Design review of a minibinder against a Clostridium antitoxin

A lysine flanked by phenylalanines, a valine and a leucine marks this site, putting a positive charge on a largely hydrophobic helical face. The target is an antitoxin from an unclassified Clostridium, possibly one domain of it, and the binder is a 72-residue minibinder. None of these binders has been made or assayed; every structure and binding effect is a prediction.

Target sequence: MAVIRPSADLRNNYSEISKICHETKQPIYITKNGYNDLVLLSNEAYEELTNGWLTEKEIEKRISEKFDKQYADFEEFKKDVLEQINKAINEIEEGKGITMEEAVAEMEDKYHINEKI

Starting binder: SEEEIDEILNDAGDEAEELSESVDDPDTAERAGKKAKKLLDELPDDFDDPEQLSRLIRALDKLIPIARAQPQ

In silico complex, binder last:
């Protein structure tokens, strides 16, 4: 449900505007002279709205930074990772597989390339 | 080409997600390992785009643990 309030409410009814904004977590649309002027969001609602996009960019940045610290170029990275993949294939063929929880933990400890799997 | 790299990365990401939902299947570990190896074999040695690198590493972060996990 859209909440629409005149700009005078910012001056005269700020406490009510703030309460509605925080409790509903919905945008409040402010009008001025009958026209849309501003959109108000609580800090939490703003962070939720932008979280997906900022999270993707932050992950991309962290991965790129860690890659540059660990490897001189992509060929070095590829060689290292292919060796690990071949080891994993051999371990399964030999019946030496580990639990999924253990594999995830080792990936996080060894590389620190991604905060999440 | 860049379009080919994007297609390779999209395919790998889709398969990593599919395999992560099928970890109880006894063949899933082998399929994940083969897919991770194929993914790296298909990519050029001069790969340097940060966005595509992020997609590659995310796919590998899913595929490698699956490839190491014992079947259920």
């Amino acid at each position: 449900m859209a909440v629409i309030r005149p700009s005078a409410d910012l001056r005269n009814n700020y406490s009510e505007i703030s309460k509605i904004c925080h409790e509903t977590k919905q945008p409040i649309y402010i009008t001025k002279n009958g026209y849309n002027d501003l959109v108000l969001l609580s800090n939490e609602a703003y962070e939720e709205l932008t979280n997906g996009w900022l999270t993707e960019k932050e992950i991309e940045k962290r991965i790129s930074e860690k890659f540059d610290k660990q490897y001189a170029d992509f060929e070095e990275f590829k060689k290292d990772v292919l060796e690990q993949i071949n080891k994993a294939i051999n371990e399964i063929e030999e019946g030496k597989g580990i639990t999924m929880e253990e594999a995830v933990a080792e990936m996080e400890d060894k590389y620190h390339i991604n905060e999440k799997i | 080409s860049e379009e080919e790299i994007d297609e390779i990365l999209n395919d790998a990401g889709d398969e990593a997600e599919e395999l992560s939902e099928s970890v109880d299947d006894p063949d899933t570990a082998e399929r994940a390992g083969k897919k991770a190896k194929k993914l790296l074999d298909e990519l050029p040695d001069d790969f340097d785009d940060p966005e595509q690198l992020s997609r590659l590493i995310r796919a590998l972060d899913k595929l490698i643990p699956i490839a190491r996990a014992q079947p259920q």

That lysine is the target's Lys78, which meets the binder's Leu40, Leu43 and Asp45. The binder's third helix runs along the target's Ile63, Phe67, Phe74, Phe77 and Val81, and its tail lies against the target loop around Ile98. All edits are to the binder. Each trial is compared with the reference, the best design so far, which is initially the starting binder.

Trial 1 makes Leu43Ser, Glu51Leu and Asp61Ser, and with these in the sequence, predicted affinity is lower. Leu43, in a loop, rests on the target's Phe74 and makes a backbone hydrogen bond to Lys78, whereas serine only grazes both. In the third helix, Ser61 loses the aspartate's hydrogen bond to the target's Asn114, while Leu51 still touches Glu60. Either serine may be too short for its job. The edits are dropped.

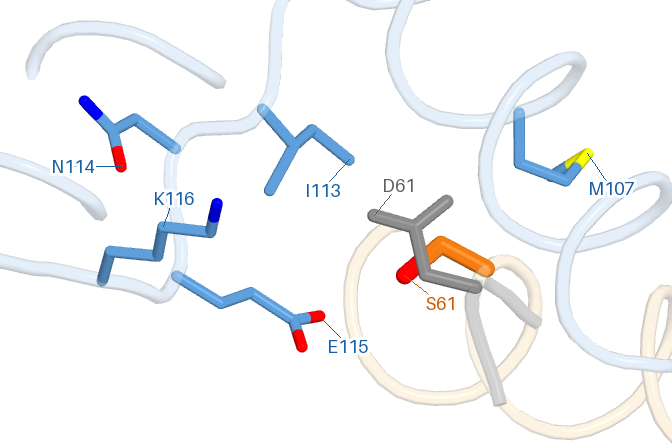
Asp61Ser near the target's Met107, Ile113 and Asn114, with the old side chain gray, the new one orange and target residues blue. The close-ups each come from a single predicted structure, whose polar contacts are dashed; the description keeps to bonds found in a majority of the models.

Trial 2 makes Leu40Thr, Ile57Leu and Lys62Gln, and the predicted binding call is a loss. In the second helix, Thr40 keeps the target's Lys78 and Val81 but no longer reaches Leu82. Leu57 has the same partners as isoleucine, and neither residue at 62 engages the target steadily. Elsewhere, contacts with the target's Ile85 and Ile92 are lost. Thinner hydrophobic coverage is a plausible cause, and the reference stands.

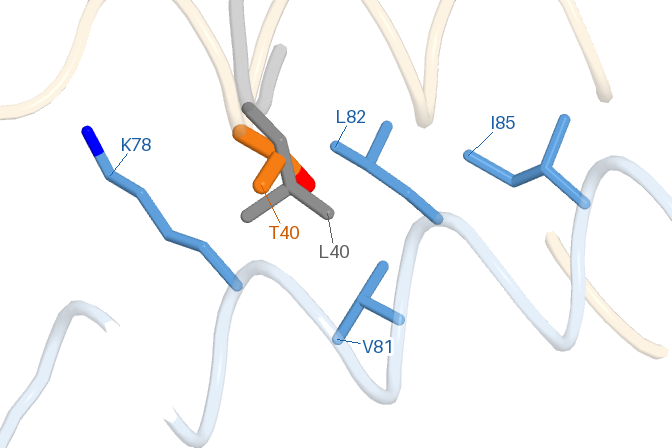
Leu40Thr beside the target's Lys78, Val81, Leu82 and Ile85.

In trial 3, the interaction made by the Leu40Lys variant is predicted to be far weaker than the reference's. The complex cannot be placed reliably, so there are no new contacts to read. The edit brings a positive charge to where leucine meets the target's Lys78, Val81 and Leu82, which this version of the binder may be unable to accommodate. Leucine stays.

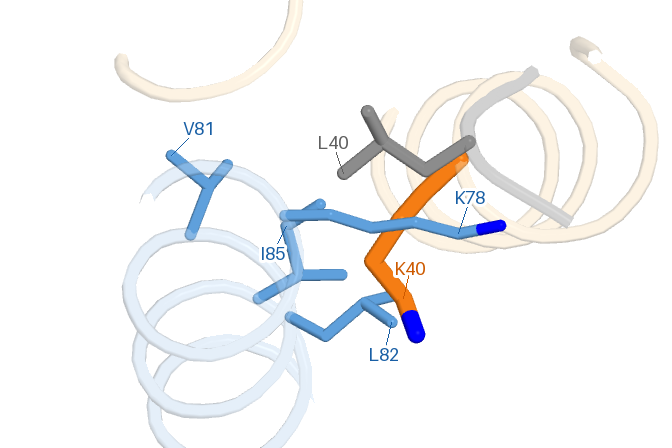
Leu40Lys laid onto the earlier design's pose, with the target's Lys78, Val81 and Leu82.

Trial 4 makes Arg58Leu and Arg68Phe, and once they are in, expected affinity is much lower, with no dependable binding mode. In the reference, these third-helix arginines form salt bridges, Arg58 to the target's Glu56 and Arg68 to Glu91 and Glu106. Hydrophobic replacements cannot pair with those acids, which probably matters, though the two effects are not separated. Both arginines are retained.

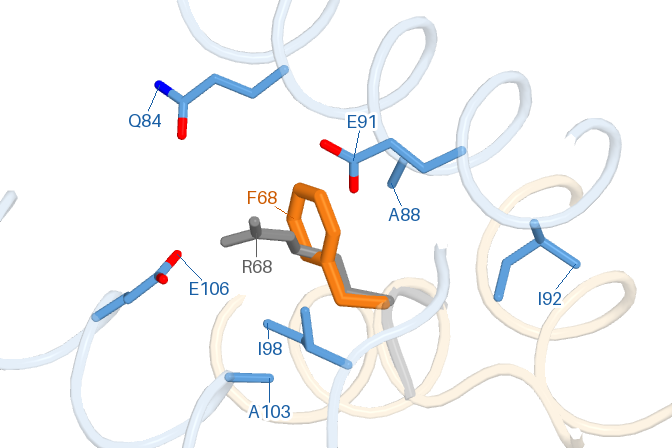
Arg68Phe laid onto the earlier design's pose, near the target's Glu91, Ile98 and Glu106.

For trial 5, with Phe47Tyr, Ile57Leu and Ala69Asp, the computed call is a large loss, and the binder's placement is uncertain. The original loop residues Phe47 and Ala69 touch the target's Phe74 and Met100 respectively, while Ile57 lies against Ile63 and Phe77. Adding a hydroxyl and a charge at hydrophobic contacts could be costly, as could reshaping position 57. None is kept.

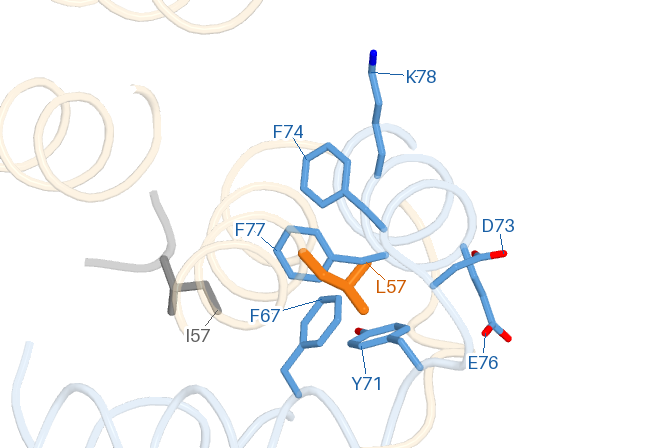
Ile57Leu laid onto the earlier design's pose, near the target's Phe67, Phe74 and Phe77.

Trial 6 combines Asp45Ser, Ser54Glu and Asp61Tyr, and the modelled interaction loses much of the reference's strength. No trustworthy complex emerges. Judging from the old contacts, Ser45 gives up the salt bridge to the target's Lys78, Glu54 brings an acid beside Glu60, and Tyr61 puts a ring where aspartate bonds to Asn114. Any of these could contribute, and the set is discarded.

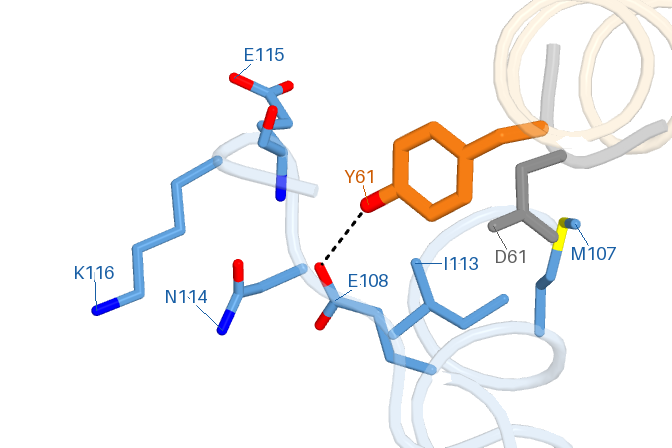
Asp61Tyr with the target's Met107, Ile113 and Asn114.

Trial 7 makes Leu53Ile and Ala69Ile, and with both in place, predicted affinity is higher. Ile53, in the third helix, keeps leucine's contact with the target's Phe67. Ile69 extends from Met100 to Ala103 as well, suggesting that a larger hydrophobic side chain fills this patch better. The binder's Val23 also gains Met100, although some contacts elsewhere lapse. The pair shares the credit and enters the reference.

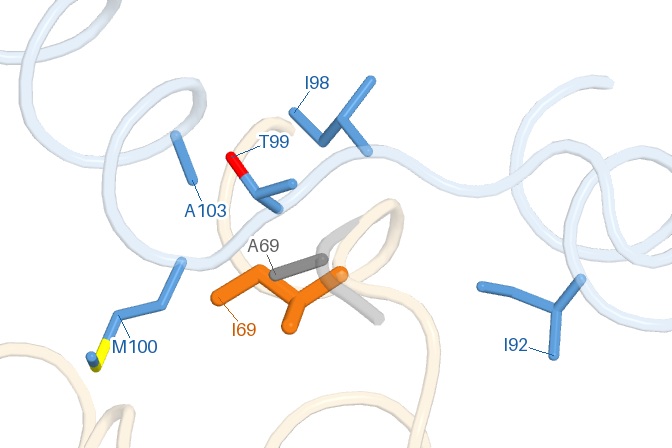
Ala69Ile beside the target's Ile98, Met100 and Ala103.

Trial 8 makes Glu51Met and Arg58Asp, and the binding call is a large predicted loss. Glu51 only brushes the target's Glu60, and methionine finds no steady partner. Arg58 pairs with the target's Glu56 and lies along Ile59 and Ile63; aspartate gives all this up for a backbone hydrogen bond with Tyr111. Reversing the charge beside Glu56 is the likelier cause. Neither edit is kept.

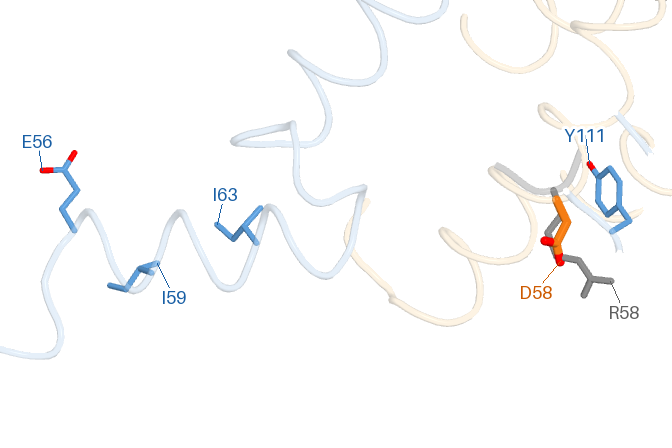
Arg58Asp with the target's Glu56, Ile59, Ile63 and Tyr111.

Trial 9 applies Leu40Lys to the current reference, and the variant's computed interaction is far weaker. As in trial 3, no reliable complex replaces the one in which leucine meets the target's Lys78, Val81 and Leu82. The isoleucines at 53 and 69 apparently do not make lysine acceptable here, so leucine remains.

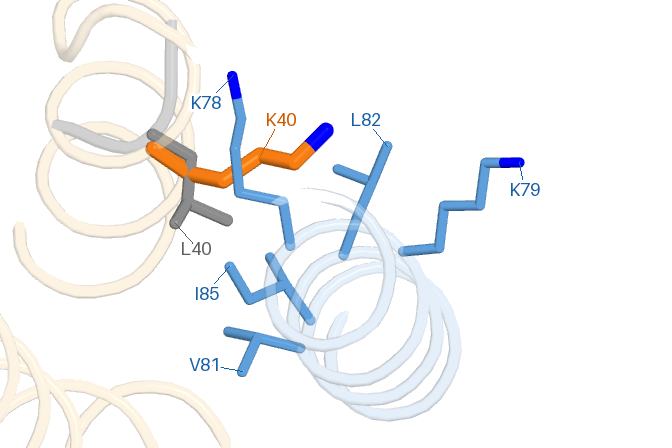
Leu40Lys laid onto the earlier design's pose, near the target's Lys78, Val81, Leu82 and Ile85.

Once trial 10 puts Asp27Gly, Phe47Val and Glu51Lys in the sequence, affinity is expected to be higher. Loop position 27 has no steady target contact either way, and Val47 still touches the target's Phe74. Lys51 settles against the target's Glu60 with a backbone hydrogen bond, plausibly helped by removing an acid from beside an acid. The binder's Ile53 also gains Phe74, and its Asp45 makes a backbone bond with Glu75. All three edits are carried forward, their separate effects unknown.

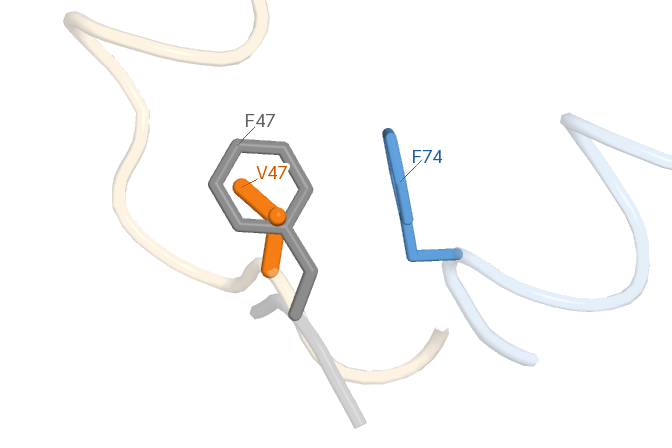
Phe47Val beside the target's Phe74.

Trial 11 makes Asp41Gln, Ile57Leu and Ile64Val, and the modelled call is a loss. Gln41, in the second helix, gains only a glancing touch on the target's Lys78, and Leu57 keeps Ile63 and Phe77. The shorter Val64 trades the target's Ile85 for Ile117, while the binder's Ser54 loses Glu60 and Ile63. The third helix may sit less well, but no single edit can be blamed. The reference is unchanged.

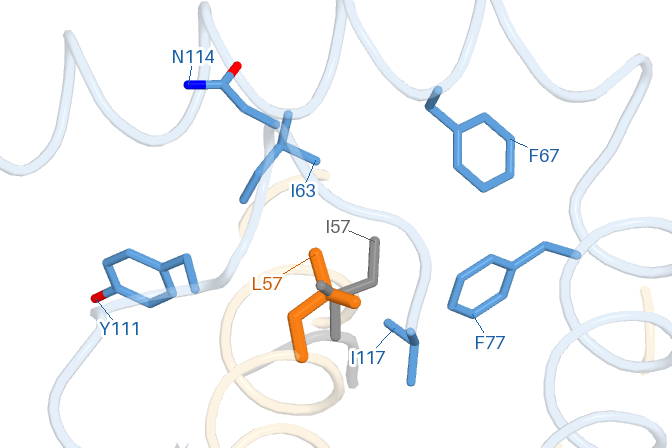
Ile57Leu among the target's Ile63, Phe67 and Phe77.

Trial 12 applies Leu40Lys to this reference, and the interaction is predicted to gain strength. Lysine keeps leucine's backbone bond to the target's Lys78 and its contacts with Val81 and Leu82, presumably through its hydrocarbon stem. The binder's Arg58 gains a salt bridge to Glu115, while its Lys37 and Ile64 move off Ile85. Only the trial 10 edits distinguish this variant from that of trial 9, so the effect appears to depend on them, though the contacts do not show how. Lys40 is adopted.

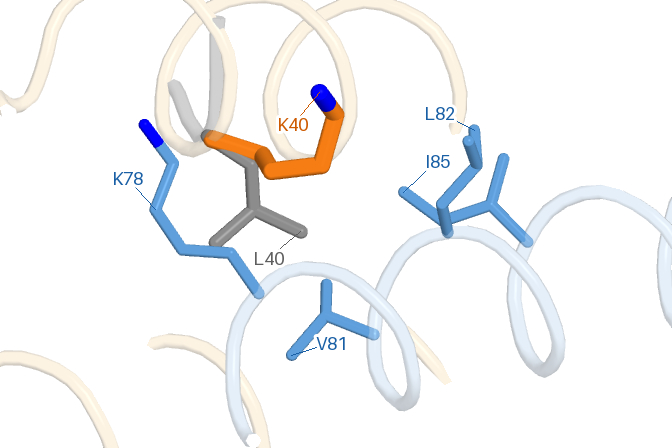
Leu40Lys against the target's Lys78, Val81 and Leu82.

Trial 13 makes Ile53Tyr, and with it predicted affinity is much lower. Isoleucine sits against the target's Phe67 and Phe74, while the variant has no credible placement. Since leucine and isoleucine both fit here, tyrosine is probably too bulky or too polar at its tip. Ile53 stays.

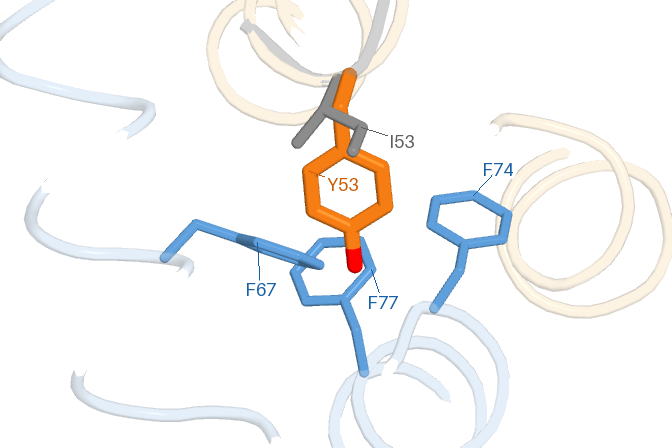
Ile53Tyr laid onto the earlier design's pose, with the target's Phe67, Phe74 and Phe77.

Trial 14 makes Asp45Tyr, Ala67Phe and Gln70Val, and the computed call is a large loss, with the complex left uncertain. Tyrosine cannot keep Asp45's salt bridge to the target's Lys78, and phenylalanine may crowd Ala88 and Ile92, which alanine just reaches. Valine lacks the amide with which Gln70 bonds to the target backbone at Ile92, Lys96 and Gly97. These possible costs cannot be separated, and all three edits are dropped.

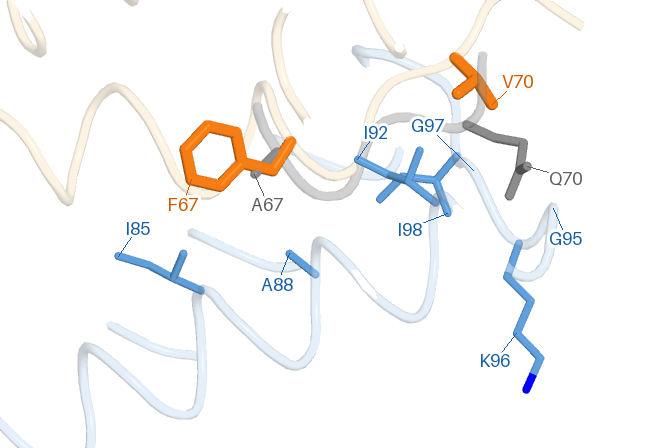
Gln70Val and Ala67Phe near the target's Ala88, Ile92, Lys96 and Gly97.

In trial 15, the Lys37Arg variant's interaction is predicted to fall far below the reference's. Lys37, in the second helix, only skims the target's Ile85, whereas arginine forms a salt bridge with Glu93. However, the binder's Asp45 loses its backbone bond to Glu75 and its Lys51 loses Glu60. The new pairing seems to come with a shift that costs more than it returns. Lysine is retained.

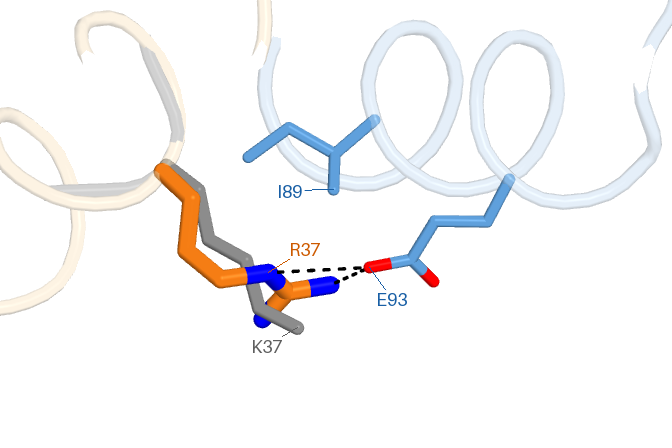
Lys37Arg with the old binder laid onto the new pose, near the target's Ile89 and Glu93.

Trial 16 makes Ile69Ala, and once alanine is back, expected affinity is much lower, with no reliable binding mode. Isoleucine covers the target's Thr99, Met100 and Ala103, a span a methyl group is unlikely to match. The starting binder does find a placement with alanine, so this dependence may have grown with the other edits. Ile69 stays.

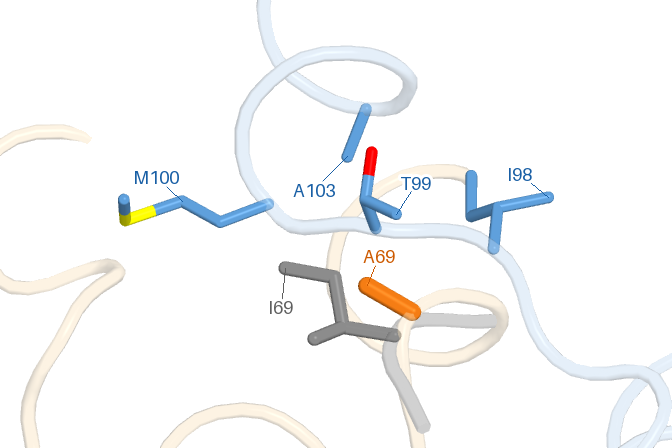
Ile69Ala laid onto the earlier design's pose, with the target's Thr99, Met100 and Ala103.

The best design overall is that of trial 12, carrying Asp27Gly, Leu40Lys, Phe47Val, Glu51Lys, Leu53Ile and Ala69Ile. It is predicted to bind far better than the starting binder, with a confidently modelled interface.

Final binder: SEEEIDEILNDAGDEAEELSESVDDPGTAERAGKKAKKLKDELPDDVDDPKQISRLIRALDKLIPIARIQPQ

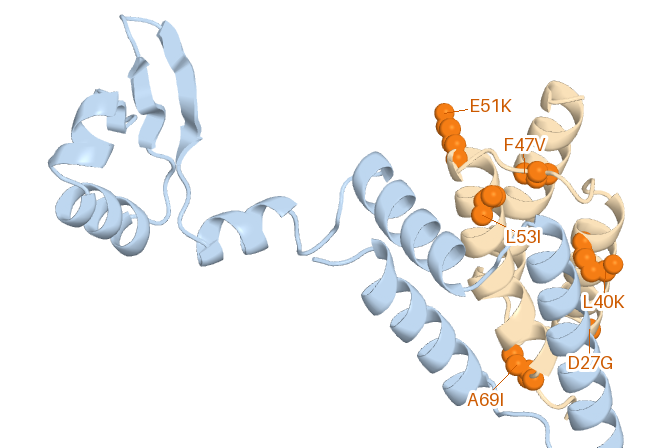
The whole final complex, with the target pale blue, the binder pale orange and side chains that differ from the start as orange spheres.

The predictions favor aliphatic side chains at binder positions 43, 47, 53, 56, 57 and 60 against the target's hydrophobic face from Ile63 to Val81, and isoleucine at 69 over Met100 and Ala103. Position 40 appears to need a side chain long enough to reach Leu82, with lysine favored only alongside the trial 10 edits. Around this core, the favored design sets Lys51, Arg58 and Arg68 against target glutamates, Asp45 against Lys78, Asp61 against Asn114 and Gln70 against the target's loop backbone, although support for these comes from contacts and combined edits. The clearest things to avoid are tyrosine at 53, alanine at 69 in the final background and arginine at 37. More tentatively, the predictions disfavor leucine at 57 and any edit that removes the salt bridges at 45, 58 or 68.